# A minibinder against a DUF5666 domain

The binder covers a patch of β-sheet and the loops and short helices around it, on a DUF5666 domain-containing protein from Planctomycetota. The sheet offers valine, threonine and phenylalanine side chains, and charged residues line the rim.

Target sequence: MALAVGCSSKTPTASSATPSAENAQYFLTAEPAAAKSVVDAKKSAQDGEEVTLVGRIGGSESPFVAGRASFTVVDLSLVPCSERPGDSCTTPWDYCCDTDALPASTAVVKIVDGEGKTIAKDARKELGMKELQTVTVKGKAKRDEAGNLVVLTSAVFVKNTTN

Starting binder, 79 residues: MRVERILRRRVRRFKREGRKVLKKFKKDPKNFEIYLFLFKQFAKEMEKYKGSKEYKKYYRLLRKIFIDEYLRYLLEIDF

Backbone model:
């Protein structure tokens, strides 16, 4: 009797089980075109200008922050430090062996709402992002006098690593 | 050894003092300039140990902390 199965599936208790569907809005299904490297974006993007960049999540031991959709990315030209035996780096994504190159090669990404406020969802724990993932973002550049770049975006593209 | 302990304490002190600077001058446009000045003061003081085998290790650590703590600050603020 198929009758009972169909009726059971309409129970609203399942509504508590799908936070990933709620979070789909923060992920792009197609990669934005013409992404710049982090290094190139830091050379050319002006404060307030729209920028598209690609980078790898990392650049510090903790590239995420608790409870917020904010993370750091590094230029793809930098190789994670995990390949060096005897290296004192605690993690492959902190790039401690490249401290001279990191300032020019690192940017911050924030997923923001329509008012420009960083959404209160942990990028790692709630959105499922991971260290060393390659991401592409399109958003508003924020620059300071030190040459730092923050990209304020509404959604991110996470590249598939099918290789 | 004693040089290693001195340098480790200096790096730890820089981390603590750097966090205070970034908190005190939160969203101040000059905060990075002030933070960079603090880093340069700590780096300068470490130069008296430049001939030691520990110096390169702890200078790299000082620079890494300088970079990481500023990134953490940027991760935490809203514009």
């Amino acid at each position: 009797m198929a009758l009972a199965v169909g009726c059971s599936s309409k129970t609203p208790t399942a509504s508590s089980a799908t936070p990933s569907a709620e979070n789909a809005q923060y992920f792009l299904t197609a990669e934005p075109a013409a992404a710049k490297s982090v290094v190139d974006a830091k050379k050319s993007a002006q404060d307030g200008e729209e920028v598209t960049l690609v980078g790898r999540i990392g650049g510090s031991e903790s590239p995420f922050v608790a409870g917020r959709a904010s993370f750091t990315v590094v230029d793809l030209s930098l190789v994670p430090c995990s390949e060096r035996p005897g290296d004192s780096c605690t993690t492959p994504w902190d790039y401690c062996c490249d401290t001279d190159a990191l300032p020019a090669s690192t940017a911050v990404v924030k997923i923001v709402d329509g008012e420009g406020k960083t959404i209160a969802k942990d990028a790692r724990k709630e959105l499922g992002m991971k260290e060393l993932q390659t991401v592409t973002v399109k958003g508003k550049a924020k620059r300071d006098e030190a040459g730092n770049l923050v990209v304020l975006t509404s959604a991110v593209f996470v590249k598939n690593t099918t290789n | 050894m004693r040089v290693e302990r001195i340098l480790r304490r200096r790096v730890r002190r820089f981390k603590r003092e750097g966090r205070k600077v970034l908190k005190k001058f939160k969203k101040d446009p000059k905060n990075f300039e002030i933070y960079l000045f603090l880093f340069k003061q700590f780096a300068k003081e470490m130069e008296k140990y430049k001939g030691s085998k520990e110096y390169k290790k702890y200078y790299r650590l000082l620079r890494k902390i300088f970079i990481d703590e500023y990134l953490r600050y940027l991760l935490e603020i809203d514009f």

All structures and binding changes here are a computer model's predictions, not laboratory observations.

The binder works mainly through its third helix and C-terminal tail. The helix runs from the target's T99 and D100 across T72 and V108, and the tail lies beside the target's R68, K110 and T118. Mutations always refer to the binder, and each step is compared with the baseline, the best design up to that point.

## The second helix and the sheet

The first step, N31->L/F32->Y/M46->L, is predicted to be helpful and becomes the baseline. Binder positions 31 and 46 have no lasting contact with the target before or after, and Y32 rests on the target's A146 as the phenylalanine did. The contacts do not explain the gain, and no single mutation can take the credit.

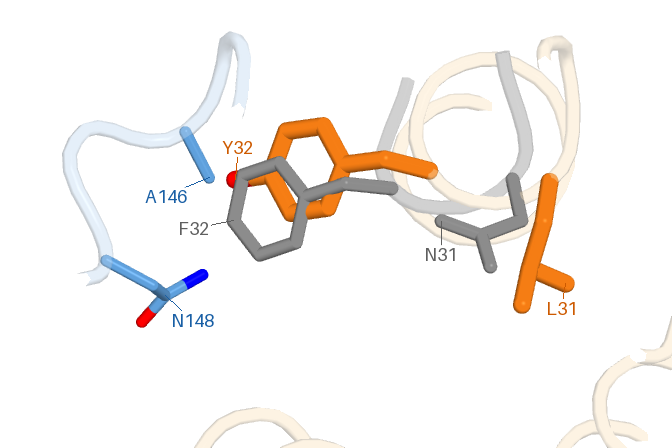
F32->Y and N31->L near the target's A146 and N148, with old side chains gray, new ones orange and target residues blue. The close-ups each come from a single predicted structure, whose polar contacts are dashed; the discussion ignores those that don't recur across predictions.

With I67->M/L74->T/D78->T, the modelled interaction gets much weaker, and the binder can no longer be placed reliably. In the baseline, I67 touches the target's P103, L74 lies against V108 and N148, and D78 pairs with R68 and hydrogen-bonds to T118. Threonine offers neither leucine's reach nor aspartate's charge, so several supports may fail together.

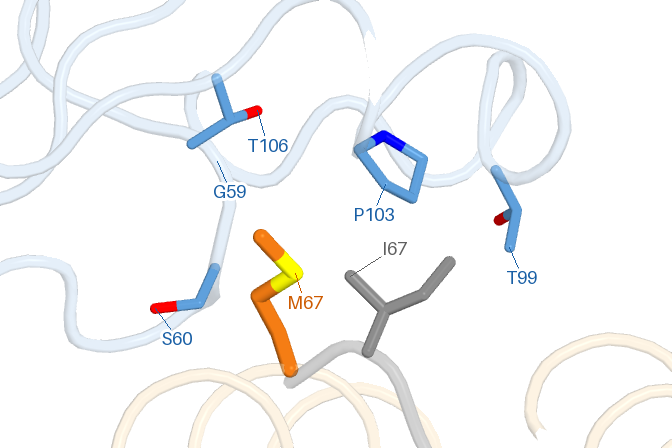
I67->M beside the target's T99, P103 and T106.

L75->M is predicted to be harmless but no improvement, so leucine stays. Leucine sits among the target's V65, S70, F71 and T72. The longer, flexible methionine also reaches P63, F64 and V108, and its backbone hydrogen bond moves from S70 to R68 while the one to K110 holds. Here, wider contact brings no clear gain.

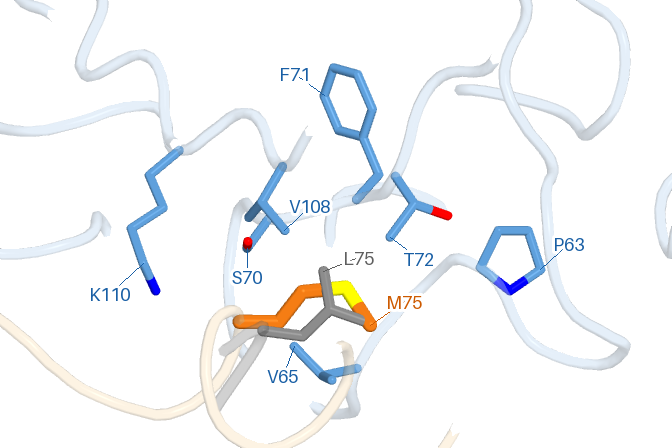
L75->M among the target's P63, V65, F71 and V108.

## The tail and the acidic rim

The Y70->F/I77->D variant is predicted to bind far more weakly. Removing the hydroxyl of binder Y70 costs its hydrogen bond to the target's D144. The new aspartate lands near that same acid, and the backbone bond from position 77 to the target's K110 disappears. The pose shifts, breaking even the distant salt bridge from binder R63 to target D100. Charge repulsion is a plausible cause, though the two mutations are not separated.

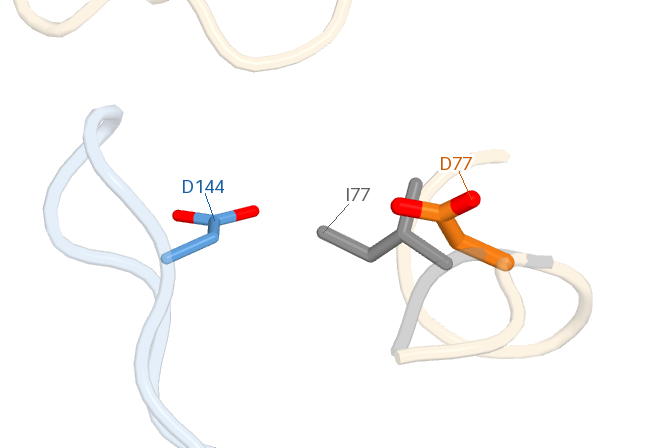
I77->D near the target's D144, with the old binder laid onto the new pose.

F79->P is predicted to be harmful. The terminal phenylalanine lies against the target's K110, K142 and V150, whereas proline touches L152 instead. Lysine stems provide a good deal of nonpolar surface, and proline is probably too short and constrained to cover it.

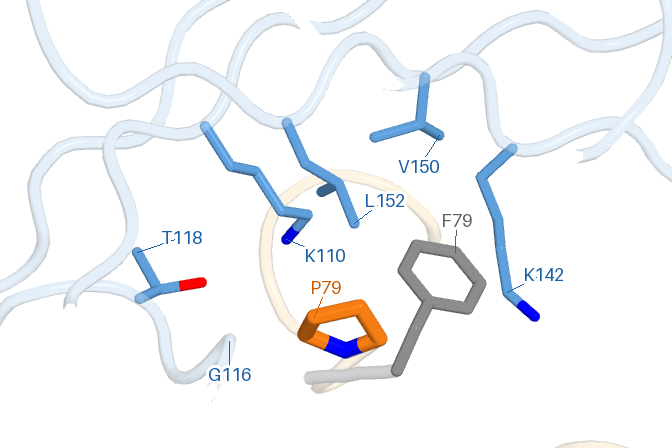
F79->P with the target's K110, K142, V150 and L152.

For D68->Y/I77->E, the modelled interaction is much weaker. Binder D68 only grazes the target's G59 and S60, while tyrosine reaches L102 and hydrogen-bonds to the D94 backbone. E77 keeps the backbone bond to the target's K110, and binder E33 ends up near the like-charged target E145. The local contacts hardly explain so large a loss, although this is again a variant with an acid at 77.

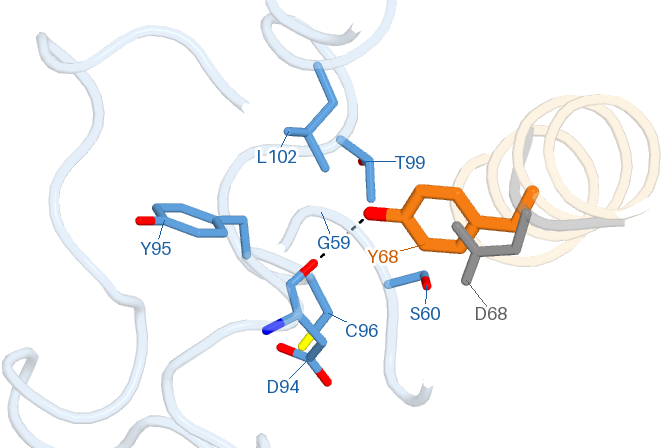
D68->Y near the target's G59, S60, D94 and L102.

## Along the third helix

R63->F/L75->M is predicted to bind more tightly, and both mutations are carried forward. Arginine's salt bridge to the target's D100 and hydrogen bond to the T99 backbone give way to a ring lying on T99. Methionine makes the same broad contacts as before. Binder L74 now also reaches the target's V150, and binder K64 and I77 gain backbone partners in G59 and R68.

Since methionine alone made little predicted difference, the gain probably comes from F63 or from the pairing. An exposed salt bridge competes with water and can be worth less than covering nonpolar surface.

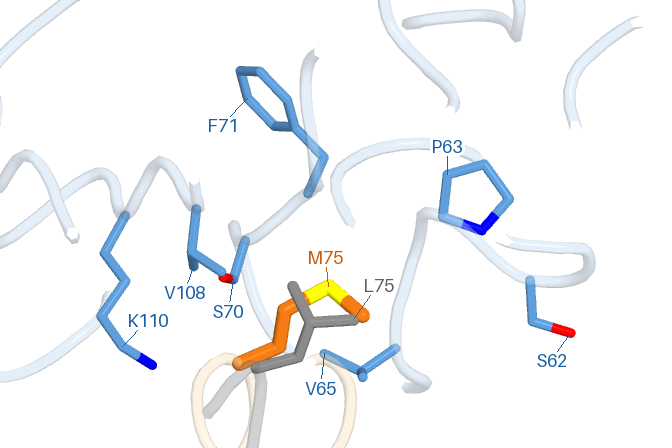
L75->M with the target's P63, V65, F71 and V108.

After M75->F, the design is predicted to bind far worse and has no dependable pose. Methionine threads between the target's P63–V65 loop and the strand residues F71, T72 and V108. That pocket presumably cannot accommodate a broad, rigid ring, however hydrophobic.

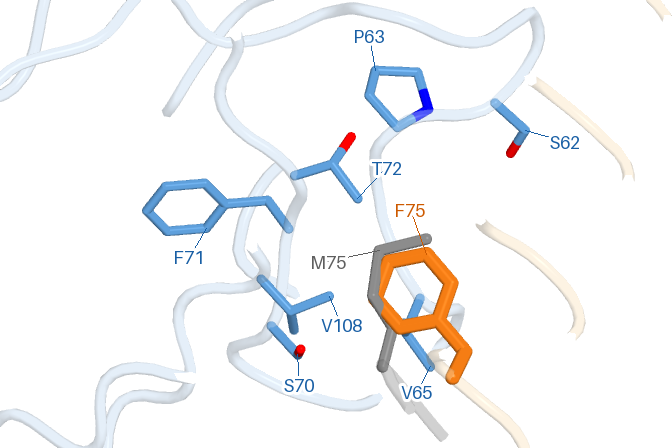
M75->F beside the target's P63, V65, F71 and T72.

The modelled interaction gets weaker with L74->V/E76->L/D78->N. Valine keeps the target's V108 but falls short of N148 and V150. Asparagine preserves the hydrogen bonds to the target's T118 but cannot form the salt bridge with R68. Leucine at 76 still touches the target's V65, yet the backbone bonds from binder residues 75 to 77 to R68 are gone. Poorer packing and a looser hold on R68 could both contribute.

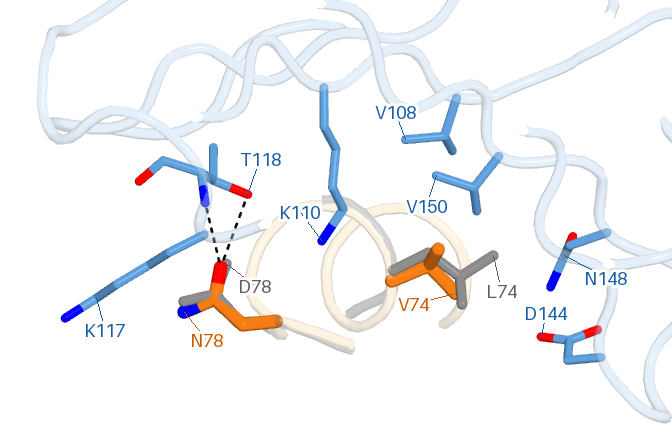
L74->V and D78->N with the target's V108, K117, T118 and V150.

Y70->H/R72->Y leaves predicted binding about the same and is not kept. Binder Y70 rests on the target's N148, whereas histidine only brushes it and D144. At 72, tyrosine lies against the target's S62 and V65, where arginine had only a glancing contact with V65. The effects may cancel, or both positions may simply be tolerant.

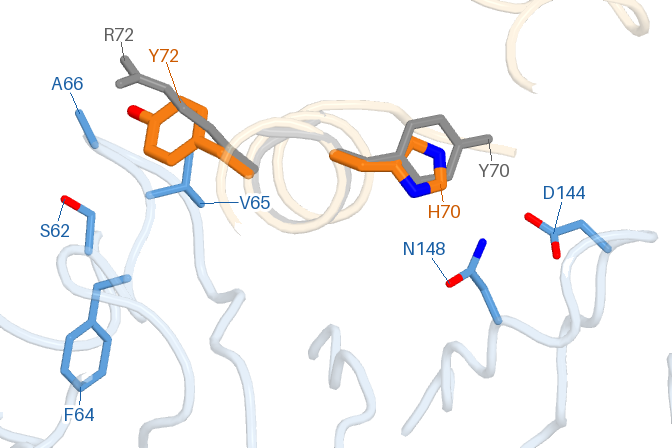
R72->Y and Y70->H near the target's S62, V65, D144 and N148.

## The central pocket and its neighbours

M75->L/I77->L/F79->V is predicted to be harmful. Leucine at 75 withdraws from the target's P63–V65 loop and V108, and the backbones of binder residues 75 and 77 release R68. Valine at 79 leaves the target's K142 and V150, and binder D78 loses its hydrogen bonds to T118. Since leucine and methionine at 75 scored alike earlier, the tail mutations are the likelier cause.

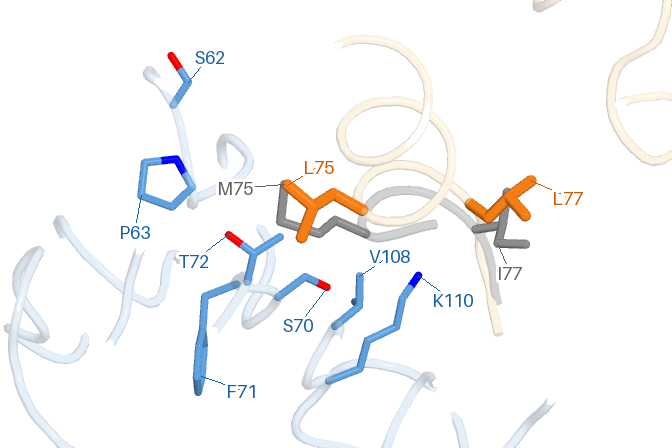
M75->L and I77->L with the target's P63, F71, V108 and K110.

The F63->A/L71->H/L74->K design is predicted to bind much more weakly, with no trustworthy placement. It removes the ring from the target's T99, replaces the leucine on T72 and T106, and puts a charge where L74 meets V108 and V150. Burying lysine against valines should be costly, but any of these mutations could contribute.

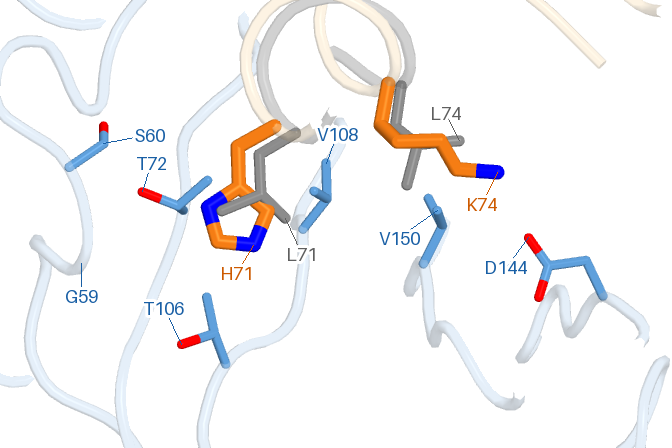
L74->K and L71->H near the target's T72, T106, V108 and V150.

With L71->N, the modelled interaction gets stronger, and asparagine joins the baseline. Leucine touches the target's T72 and T106; asparagine keeps T72 and meets V108 instead. Farther along the helix, binder R60 comes to rest on the target's T99. No new hydrogen bond accounts for the gain. A compact polar side chain may suit the threonine surface and let the helix settle a little differently.

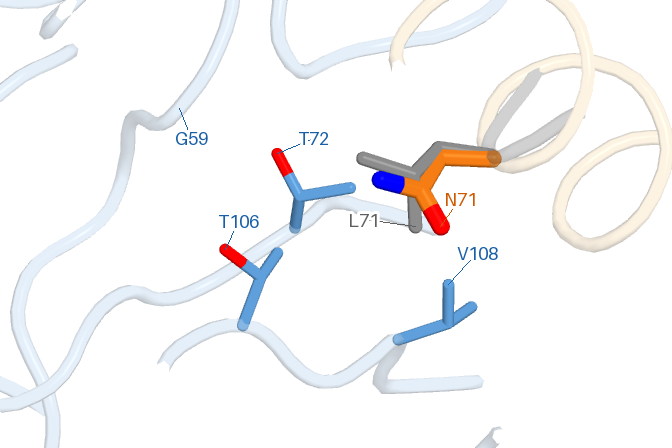
L71->N with the target's T72, T106 and V108.

F63->S/M75->R is predicted to bind far worse. Serine hardly reaches the target's T99 and leaves P103, both of which the phenylalanine now covers. Arginine occupies the methionine's pocket and hydrogen-bonds to the target's T72 and the backbone of S62, P63 and F64, but binder N71 loses T72 and I77 loses R68. The new bonds may not repay the cost of burying a charge, and the missing ring may matter too.

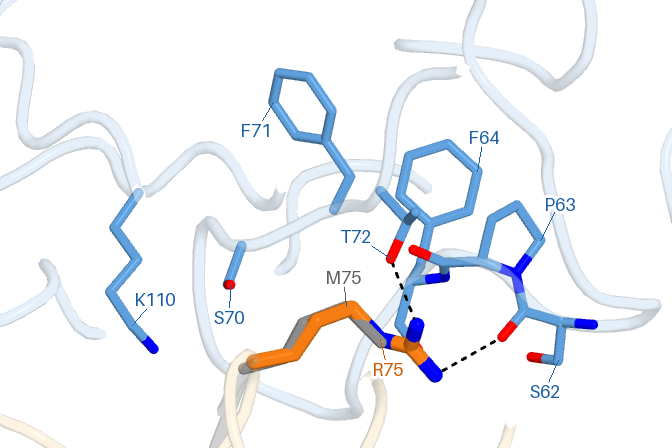
M75->R among the target's S62, P63, F64 and T72.

N71->Q/L74->Q/E76->I is also predicted to be very harmful, and the model finds no convincing complex. The baseline has N71 on the target's T72 and V108, L74 on V108, N148 and V150, and E76 on V65. Glutamine lengthens the first and makes the second polar. Every replacement of L74 so far accompanies a predicted loss, although always alongside other mutations.

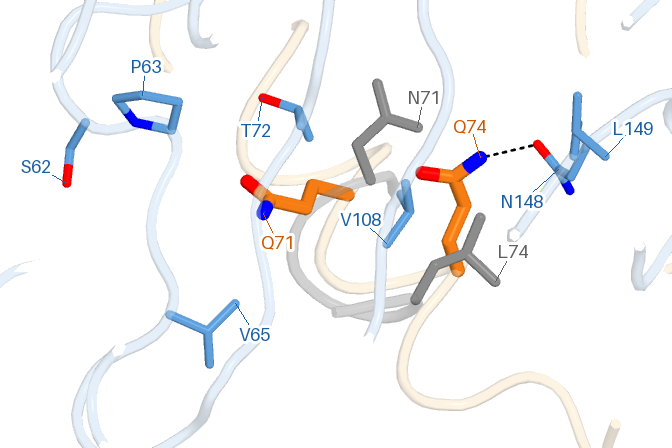
L74->Q and N71->Q near the target's T72, V108 and N148.

M75->I makes the modelled interaction much weaker. Isoleucine still touches the target's F64, V65, F71 and V108, but gives up P63, S70 and T72, and its backbone bonds to S70 in place of R68. Binder N71 also loses the target's T72, and L74 loses V150. Because leucine is tolerated here, shape is the likely problem: isoleucine branches right beside the backbone and may disturb how the helix end sits.

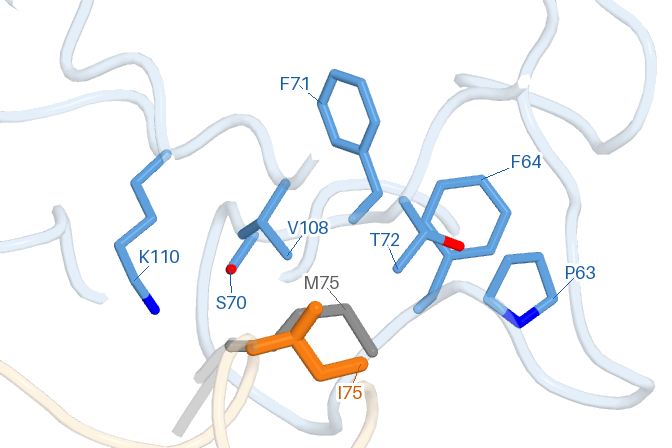
M75->I with the target's P63, F64, F71 and T72.

## The two ends of the interface

F63->Y/I65->D is predicted to bind far more weakly. Tyrosine keeps the target's T99 and P103, adds L102 and hydrogen-bonds to the T99 backbone, while binder K64 slips off T99. Position 65 has no sustained target contact in either form, so the interface says little about the loss. Aspartate, a poor helix former, may destabilize the binder itself, but the tyrosine cannot be cleared.

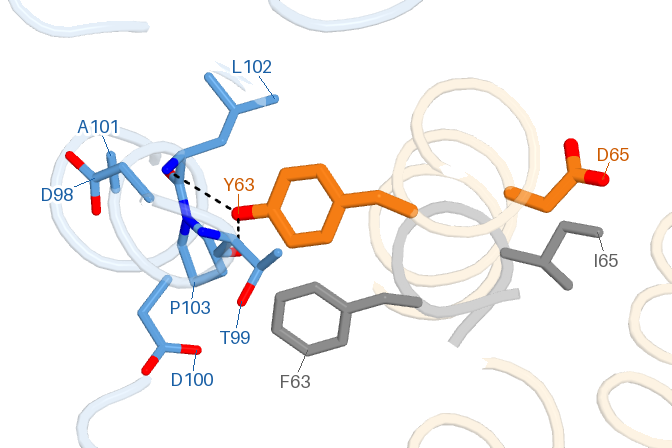
F63->Y and I65->D near the target's T99, L102 and P103.

F79->M is predicted to be harmless, without a gain, so phenylalanine stays. Methionine covers the same target residues, K110, K142 and V150, although a few contacts elsewhere lapse, including binder D78 on target K117. Set against proline, this suggests that the site needs nonpolar reach more than an aromatic ring.

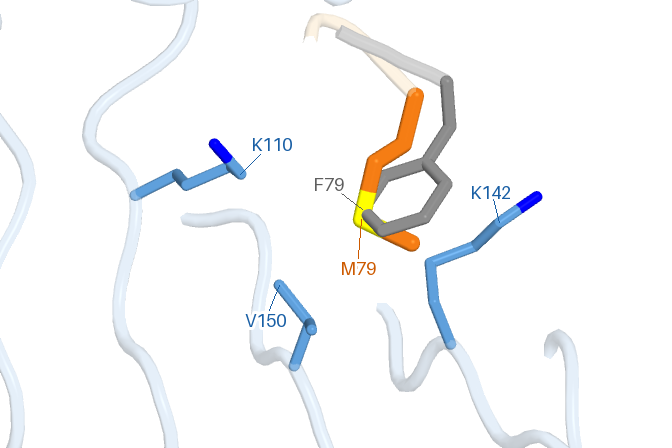
F79->M against the target's K110, K142 and V150.

## What the surface asks of a binder

The best design is the baseline established by L71->N, carrying N31->L/F32->Y/M46->L/R63->F/L71->N/L75->M. It is predicted to bind far better than the start, and its modelled interface is confident.

Best design: MRVERILRRRVRRFKREGRKVLKKFKKDPKLYEIYLFLFKQFAKELEKYKGSKEYKKYYRLLFKIFIDEYNRYLMEIDF

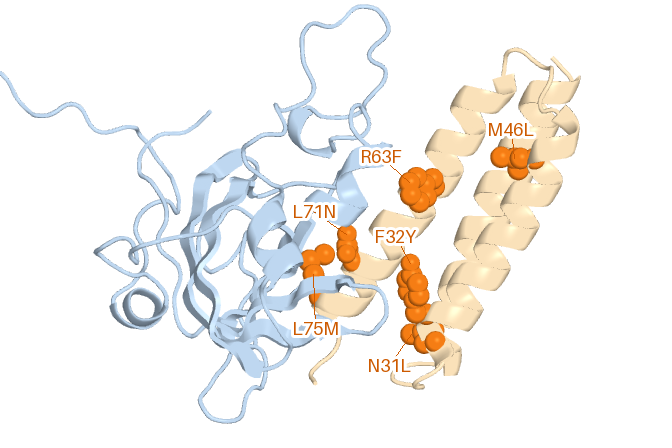
The whole final complex, with the target pale blue, the binder pale orange and side chains that differ from the start as orange spheres.

At the centre, the predictions favor methionine or leucine at binder position 75, in the pocket around the target's V65, F71 and T72. Phenylalanine and isoleucine fit poorly in the model, and arginine looks risky. They favor compact, polar asparagine over leucine at 71. Leucine at 74, covering the target's V108 and V150, appears worth preserving, though that evidence comes only from combined mutations.

Toward the start of the helix, they favor phenylalanine at 63, at least alongside M75, lying on the target's T99 and P103. Binder K64, never mutated, adds a salt bridge to the target's D94 and hydrogen bonds to the G59 and D94 backbones.

In the tail, the predictions favor a backbone that can bond to the target's R68 and K110, aspartate at 78 for R68 and T118, and a large nonpolar residue at 79 over K142 and V150. Variants with an acid at 77, a short side chain at 63 or 79, or aspartate in place of I65 are all predicted to bind worse, though mostly with other mutations present. Extra contacts are an unreliable guide on this surface, where shape and a well-seated tail seem to count for more.